# Shaping a minibinder against a Staphylococcus phage protein

Our target is a phage protein from Staphylococcus, possibly a single domain of it.

Target sequence: MKNETLVIQIQDRRYFEETDELGRNYIGYSPDLSDEQIYEAARGFWSLNPSRVFQIDRIFVVYNDRIVLEANLTGLQRIHNGRYYFTGDIINNSEYVGKNIRLNKSQNRVNYIDTLELEDRIY

Starting minibinder: QTKAERIPRFFISNSPSREARIKRSVGLFNFVFNKPTDLFEEFEKLTEEELDALIRLLAELFEEIEEQ

Backbone model:
């Protein structure tokens, strides 16, 4: 069985005039966000693979190579053609939040990474 | 063909508690039927045998959706 972690890279907080289907007029991270606000900013909308997602337990949200949130995946919802948002339970007192993570220099903000391999990248 | 080997992995190998299994089962249900329901309490009323049967059915429906 393949054991992967879903790694979501988010960028700087930006605001928009219109709200999306989740009621957000924003995307991205800022240092003053609560865990719930980070989760809401990171949970969609992504081009995800449902078959891989439903085999995944763990989600890391990453900003500037730092893990800013850990969550347990609970589900996935379709918005339209190939675009999704996930649901999850935020892990309080995560041993990983606050640590750095080395990721490949990829244009993809969504990565499925082998959980054991990922441990070697966390410092 | 290894589709049968994949169907139960989401819930069998990694559910640390009944609560977690129920949440993940509702999540799969919501995806299969494309509707964000809140069915935790309804699923919680199921016996372990009924929940297992529901999970297997949802996994089969999921595979049909992903094949199309």
């Amino acid at each position: 069985m393949k054991n992967e972690t879903l790694v979501i890279q988010i960028q700087d907080r930006r605001y928009f005039e219109e709200t999306d289907e989740l009621g957000r007029n924003y995307i991205g991270y800022s240092p003053d966000l609560s865990d719930e606000q980070i989760y809401e900013a990171a949970r969609g909308f992504w081009s995800l693979n449902p078959s891989r997602v439903f085999q995944i337990d763990r989600i890391f949200v990453v900003y500037n190579d730092r893990i800013v949130l850990e969550a347990n995946l609970t589900g996935l919802q379709r918005i339209h053609n190939g675009r999704y948002y996930f649901t999850g339970d935020i892990i309080n007192n995560s041993e990983y939040v606050g640590k750095n993570i080395r990721l490949n220099k990829s244009q993809n903000r969504v990565n499925y990474i082998d959980t054991l391999e990922l441990e070697d990248r966390i410092y | 063909q290894t589709k049968a080997e994949r169907i139960p992995r989401f819930f069998i190998s990694n559910s640390p508690s009944r609560e977690a299994r129920i949440k993940r089962s509702v999540g799969l249900f919501n995806f299969v039927f494309n509707k964000p329901t809140d069915l935790f309490e309804e699923f919680e009323k199921l016996t372990e045998e009924e929940l297992d049967a529901l999970i297997r059915l949802l996994a089969e429906l999921f595979e049909e959706i992903e094949e199309q």

All the structures and binding effects here, however believable, are computed rather than measured.

## Helix 2 and the target's aspartates

We begin with P16F/A20R, and the design is predicted to bind more tightly. Neither original residue has a steady partner. Now F16, in a loop, rests against target D57, while R20, on helix 2, forms a salt bridge with it. Either could explain the gain, and both enter the baseline, our best design so far.

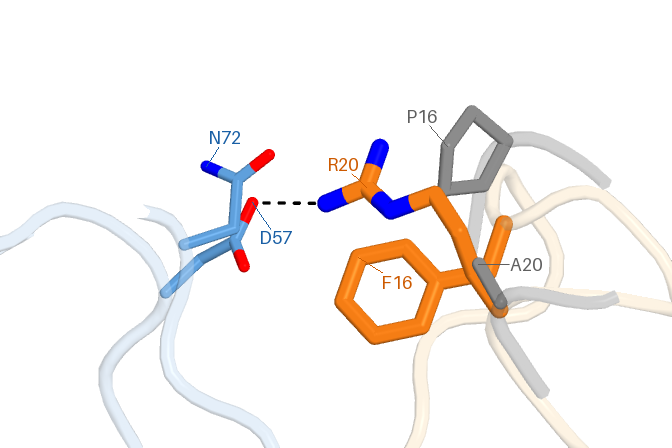
P16F/A20R near target D57 and N72, with old side chains gray, new ones orange and target residues blue. Each close-up shows one of several predicted models, with close polar atoms joined by dashes; the text follows the consensus of the predictions, so the two can differ.

Next comes R20N/K23N/K35Y, and predicted binding is much weaker. This variant cannot be placed reliably on the target. The neutral asparagines give up salt bridges to target D57 and D89, a plausible cost, though Y35 may contribute. We keep the baseline.

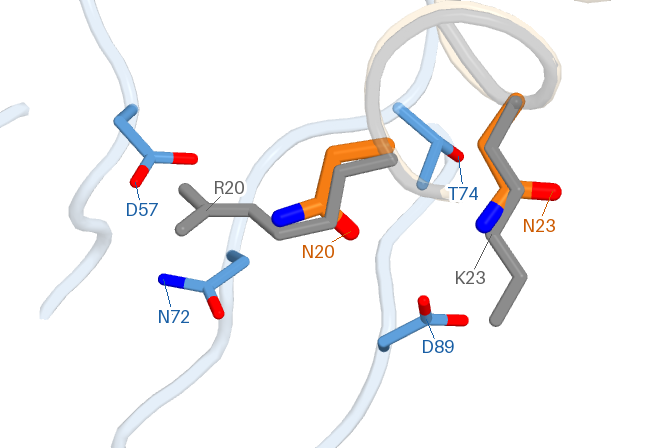
R20N/K23N laid onto the earlier pose, beside target D57, N72, T74 and D89.

With R24K/L61K, we expect a weaker binder. R24 hydrogen-bonds to the backbone of target F54 and I56 and lies against L73 and T74. Lysine bonds to the backbone of I56 and L73 but loses that packing. Binder position 61 has no steady target contact, although a charge there might unsettle the fold.

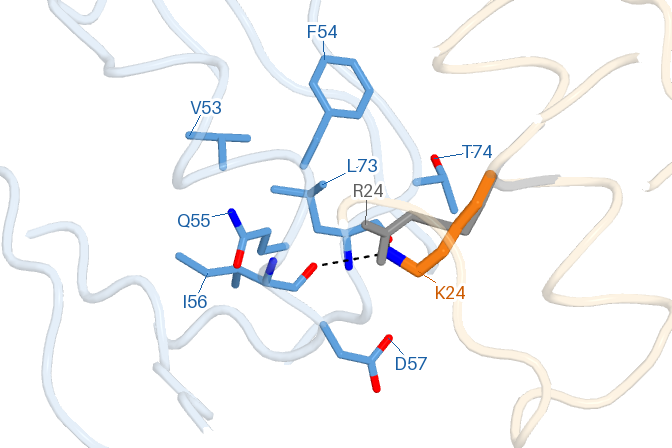
R24K beside target V53 through D57, L73 and T74.

R20H/K23I is predicted to bind much more weakly. H20 only grazes target D57, and I23 keeps target T74 but loses D89. Again both salt bridges disappear, suggesting that these acidic residues favor positive partners, though we cannot say which bridge matters more.

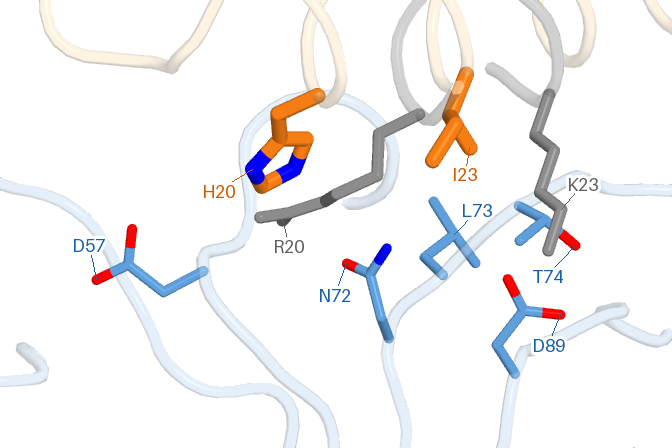
R20H/K23I with target D57, N72, L73, T74 and D89.

## Around target S51, Q55 and R78

Now take K3L/N34D, for which predicted binding is much stronger. On helix 1, L3 settles against target S51, where lysine had no lasting contact. In a loop, N34 only brushed target Q77 and R78, whereas the similarly sized but negative D34 forms a salt bridge with R78. Binder F10 also gains contact with target Q55 and I56. Both substitutions join the baseline.

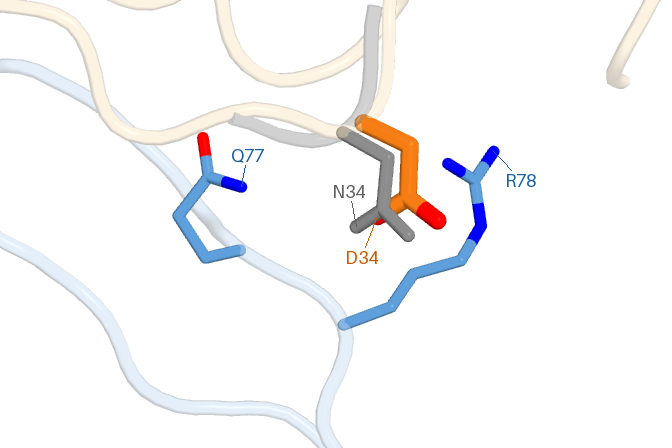
N34D beside target Q77 and R78.

R6F/E66L is expected to be a weaker binder. F6 loses the arginine's hydrogen bond and packing with target Q55. L66 touches target S51, but gives up the glutamate's contact with P50 and salt bridge with R78. The hydrophobic replacements apparently return less than they remove.

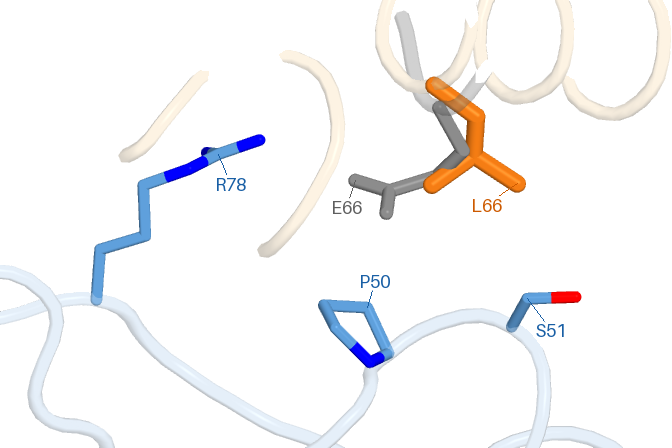
E66L with target P50, S51 and R78.

## The target backbone from F54 to D57

For L3Y/R24N, predicted binding is much weaker. Y3 loses the contact with target S51. The short N24 merely skims target L73 and T74, and the hydrogen bonds to the backbone of F54 and I56 vanish. Position 24 probably needs reach.

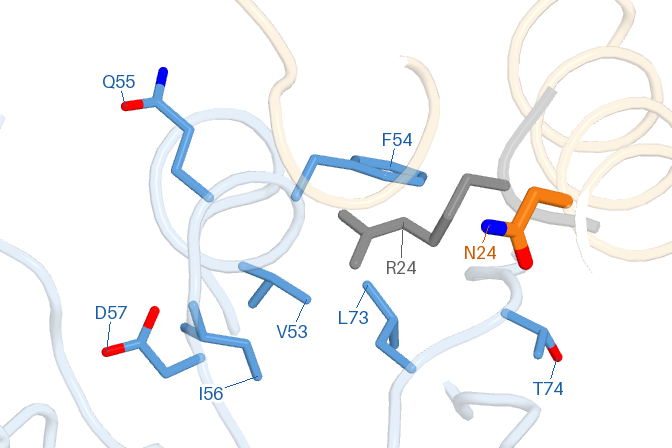
R24N near target V53 through D57, L73 and T74.

The next round, I7R/K23R/R24K, gives a design predicted to bind far more weakly. R23 preserves the contacts with target T74 and D89, and K24 bonds to the target backbone as it did earlier. On helix 1, however, position 7 loses target Q55, L3 loses S51 and F10 loses I56, so a disturbed helix may explain some of the drop.

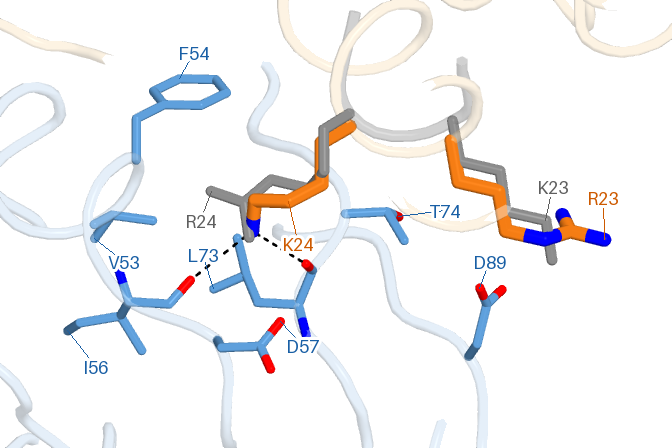
K23R/R24K with target V53, F54, I56, D57, L73, T74 and D89.

## Helix 1 and the loop that follows

R6M/F16Y is expected to be a much weaker binder. Y16 stays against target D57 and adds a hydrogen bond to it. But M6 loses target Q55, and binder L3 and F10 let go of target S51 and I56, respectively. Notice that an added hydrogen bond does not guarantee a net gain.

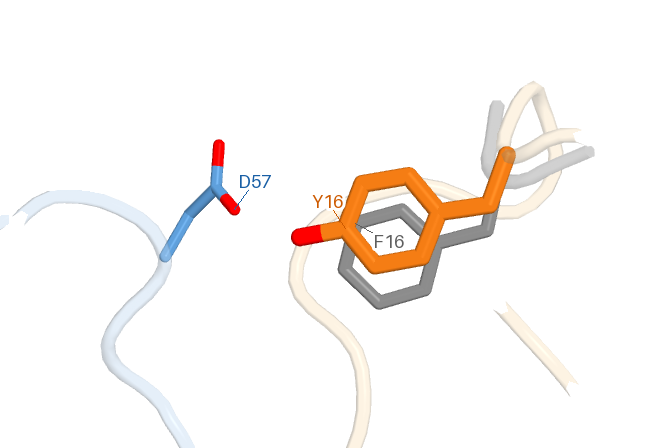
F16Y beside target D57.

With F16E/K35A, predicted binding is again far weaker. E16 leaves target D57, as we might expect of like charges, while A35 grazes target Q77 just as lysine did. Helix 1 gains contact with target F54 through F10, but sheds contacts with S51, Q55 and I56.

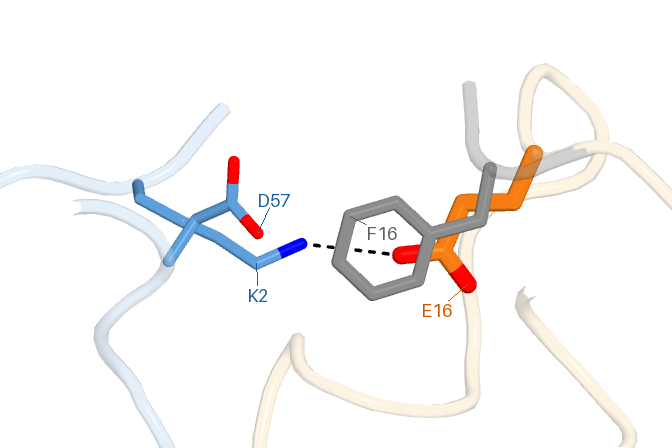
F16E near target K2 and D57.

N14P/L57E/I65L is predicted to bind much more weakly. None of these positions does more than brush the target, before or after, so their own contacts explain little. Binder L3 and F10 again lose target S51 and I56, perhaps because the proline or the new charge alters the binder's shape.

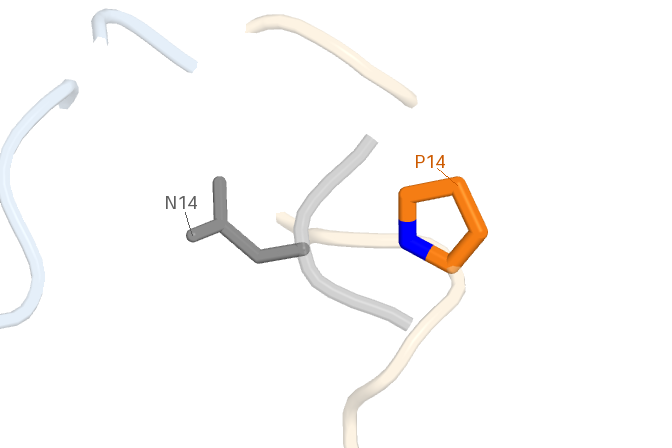
N14P, with the old binder laid onto the new pose and no target residue near enough to draw.

Then we try Q1M/I7V/P8A, and predicted binding is stronger. V7 rests on target Q55 as isoleucine did, and binder positions 1 and 8 still have no steady partner. Binder E66 even loses its salt bridge to target R78. The contacts do not explain this gain, but all three substitutions carry into the baseline.

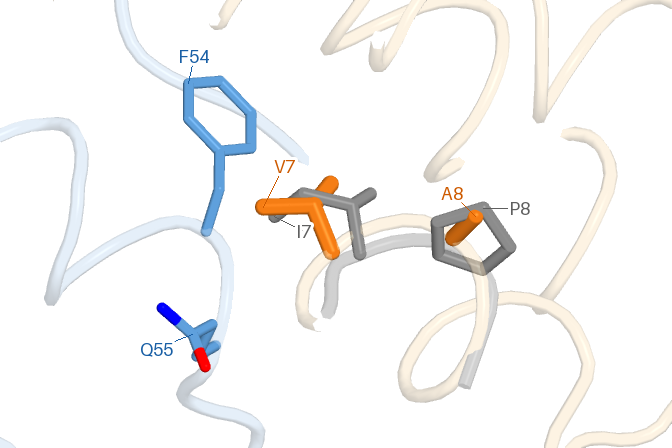
I7V/P8A beside target F54 and Q55.

## The hydrophobic patch and its rim

L28A/F31M is expected to be a far weaker binder, and no dependable pose emerges. In the baseline, L28 covers target F54, while F31 nestles among target P50, F54, L76, R78 and Y84. Shortening one side chain and removing the other's ring probably leaves this largely hydrophobic patch poorly filled.

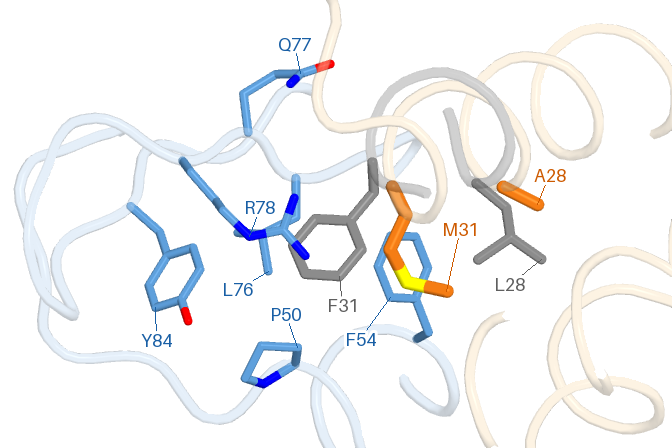
L28A/F31M laid onto the earlier pose, with target P50, F54, L76, Q77, R78 and Y84.

For F10V/F16Q/F31K, predicted binding is much weaker, and the pose is again uncertain. We remove the rings of F10, on target Q55 through D57, of F16, on D57, and of F31, in the patch. Burying a lysine there would likely be costly, but this round cannot apportion the loss.

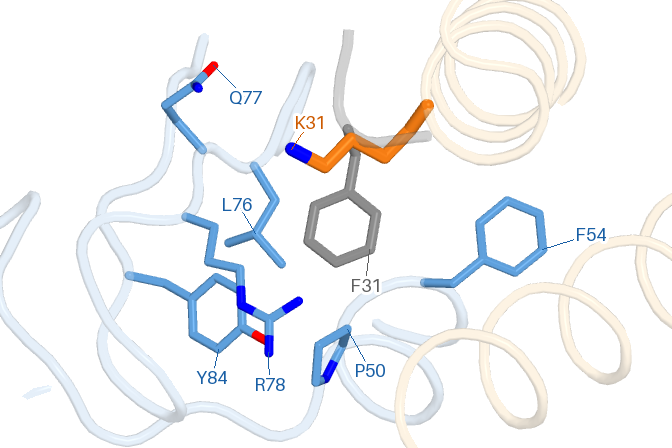
F31K with target P50, F54, L76, Q77, R78 and Y84.

F16Y/R24F/E66I is predicted to bind far more weakly. Y16 again hydrogen-bonds to target D57, and I66 retains target P50. F24 leans on target F54, but its ring cannot replace arginine's hydrogen bonds to the backbone of F54, I56 and L73. That loss is a likely contributor.

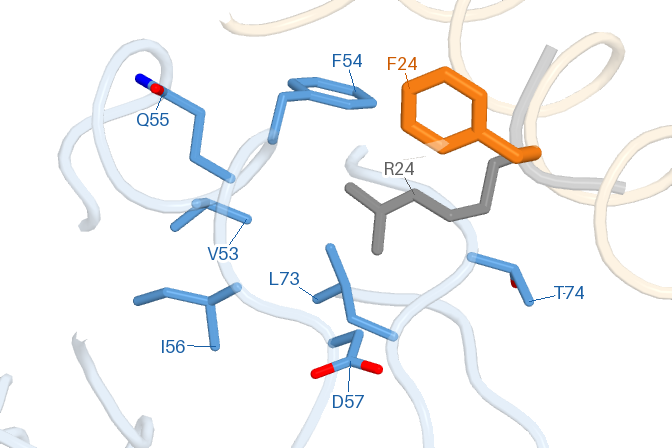
R24F beside target V53 through D57, L73 and T74.

With I22V/R24K, predicted binding is about the same, and the baseline stays. Position 22 has no steady target contact either way. K24 bonds to the backbone of target I56 and L73, loses the bond to F54, and adds a salt bridge with D57. So lysine can serve here, and its earlier setbacks may reflect the accompanying substitutions or the different baselines.

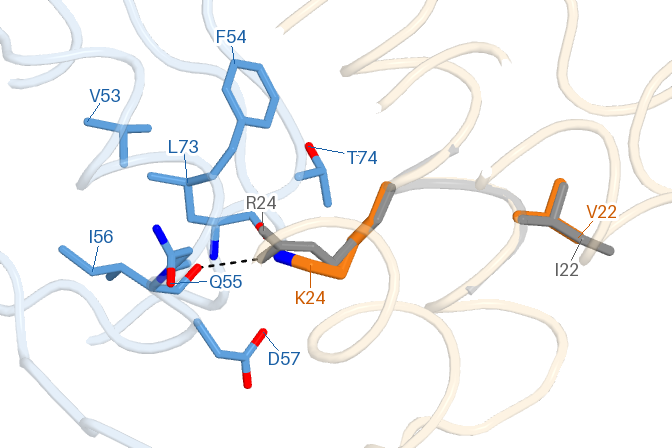
I22V/R24K near target V53 through D57, L73 and T74.

F10Y/R20M is predicted to bind about as tightly as the baseline, so it is not carried forward. M20 still touches target N72, but loses the hydrogen bond there and the salt bridge with D57. Y10 adds hydrogen bonds to target D57 and to the backbone of I56 and D57. The gains and losses may cancel.

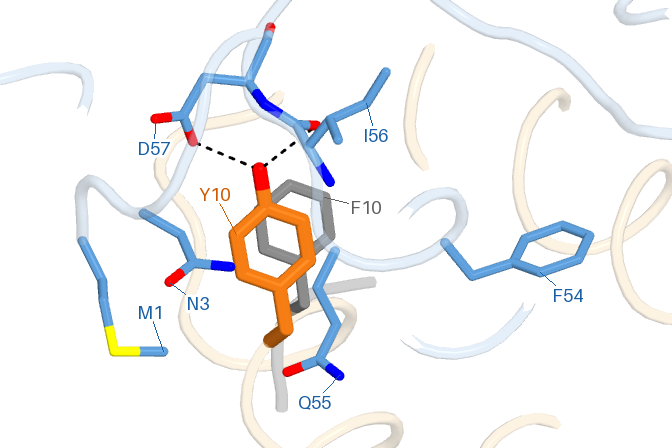
F10Y with target M1, N3 and F54 through D57.

F11W/F31Y is expected to be a weaker binder. W11 stays on target F54 and gains a hydrogen bond to its backbone, while binder R24 loses its own. Y31 keeps the phenylalanine's contacts. Competition for that backbone or an awkwardly buried hydroxyl could be responsible, but the contacts do not settle it.

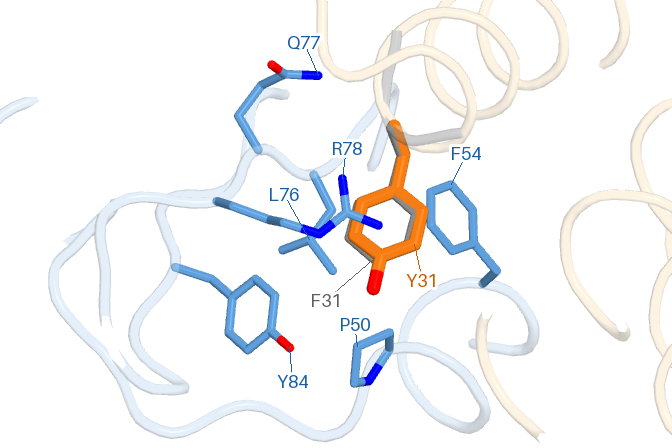
F31Y among target P50, F54, L76, Q77, R78 and Y84.

## What this target wants at the interface

Our best design carries Q1M/K3L/I7V/P8A/P16F/A20R/N34D, and it is predicted to bind much more tightly than the starting minibinder.

Final sequence: MTLAERVARFFISNSFSRERRIKRSVGLFNFVFDKPTDLFEEFEKLTEEELDALIRLLAELFEEIEEQ

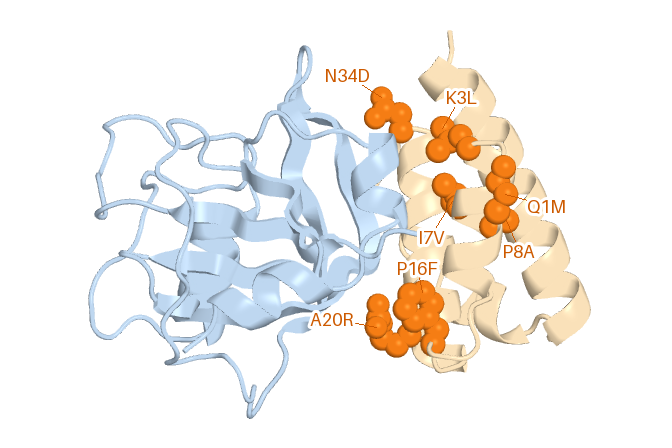
The final complex, with the target pale blue, the binder pale orange and side chains that differ from the start as orange spheres.

The predictions favor a hydrophobic center, with binder F11, L28, F31 and F62 gathered around target F54, and F31 extending to target L76 and Y84. Alongside it, they favor keeping helix 1 and its loop seated: leucine at 3 on target S51, a branched hydrophobic residue at 7 on Q55, an aromatic ring at 10 on Q55 and I56, and phenylalanine at 16 on D57.

Around the rim, they favor complementary charges, pairing binder R20, K23 and D34 with target D57, D89 and R78, respectively. The charge at 20 appears dispensable when Y10 bonds to target D57. Binder position 24 prefers a long, positive hydrogen-bond donor that reaches the target backbone, either arginine or, in some settings, lysine.

The predictions argue against shrinking or charging the hydrophobic center, neutralizing binder positions 20 and 23 together, placing an acid beside target D57, or replacing binder R6 with a hydrophobic residue. Because every round changes several residues at once, each of these preferences remains an inference.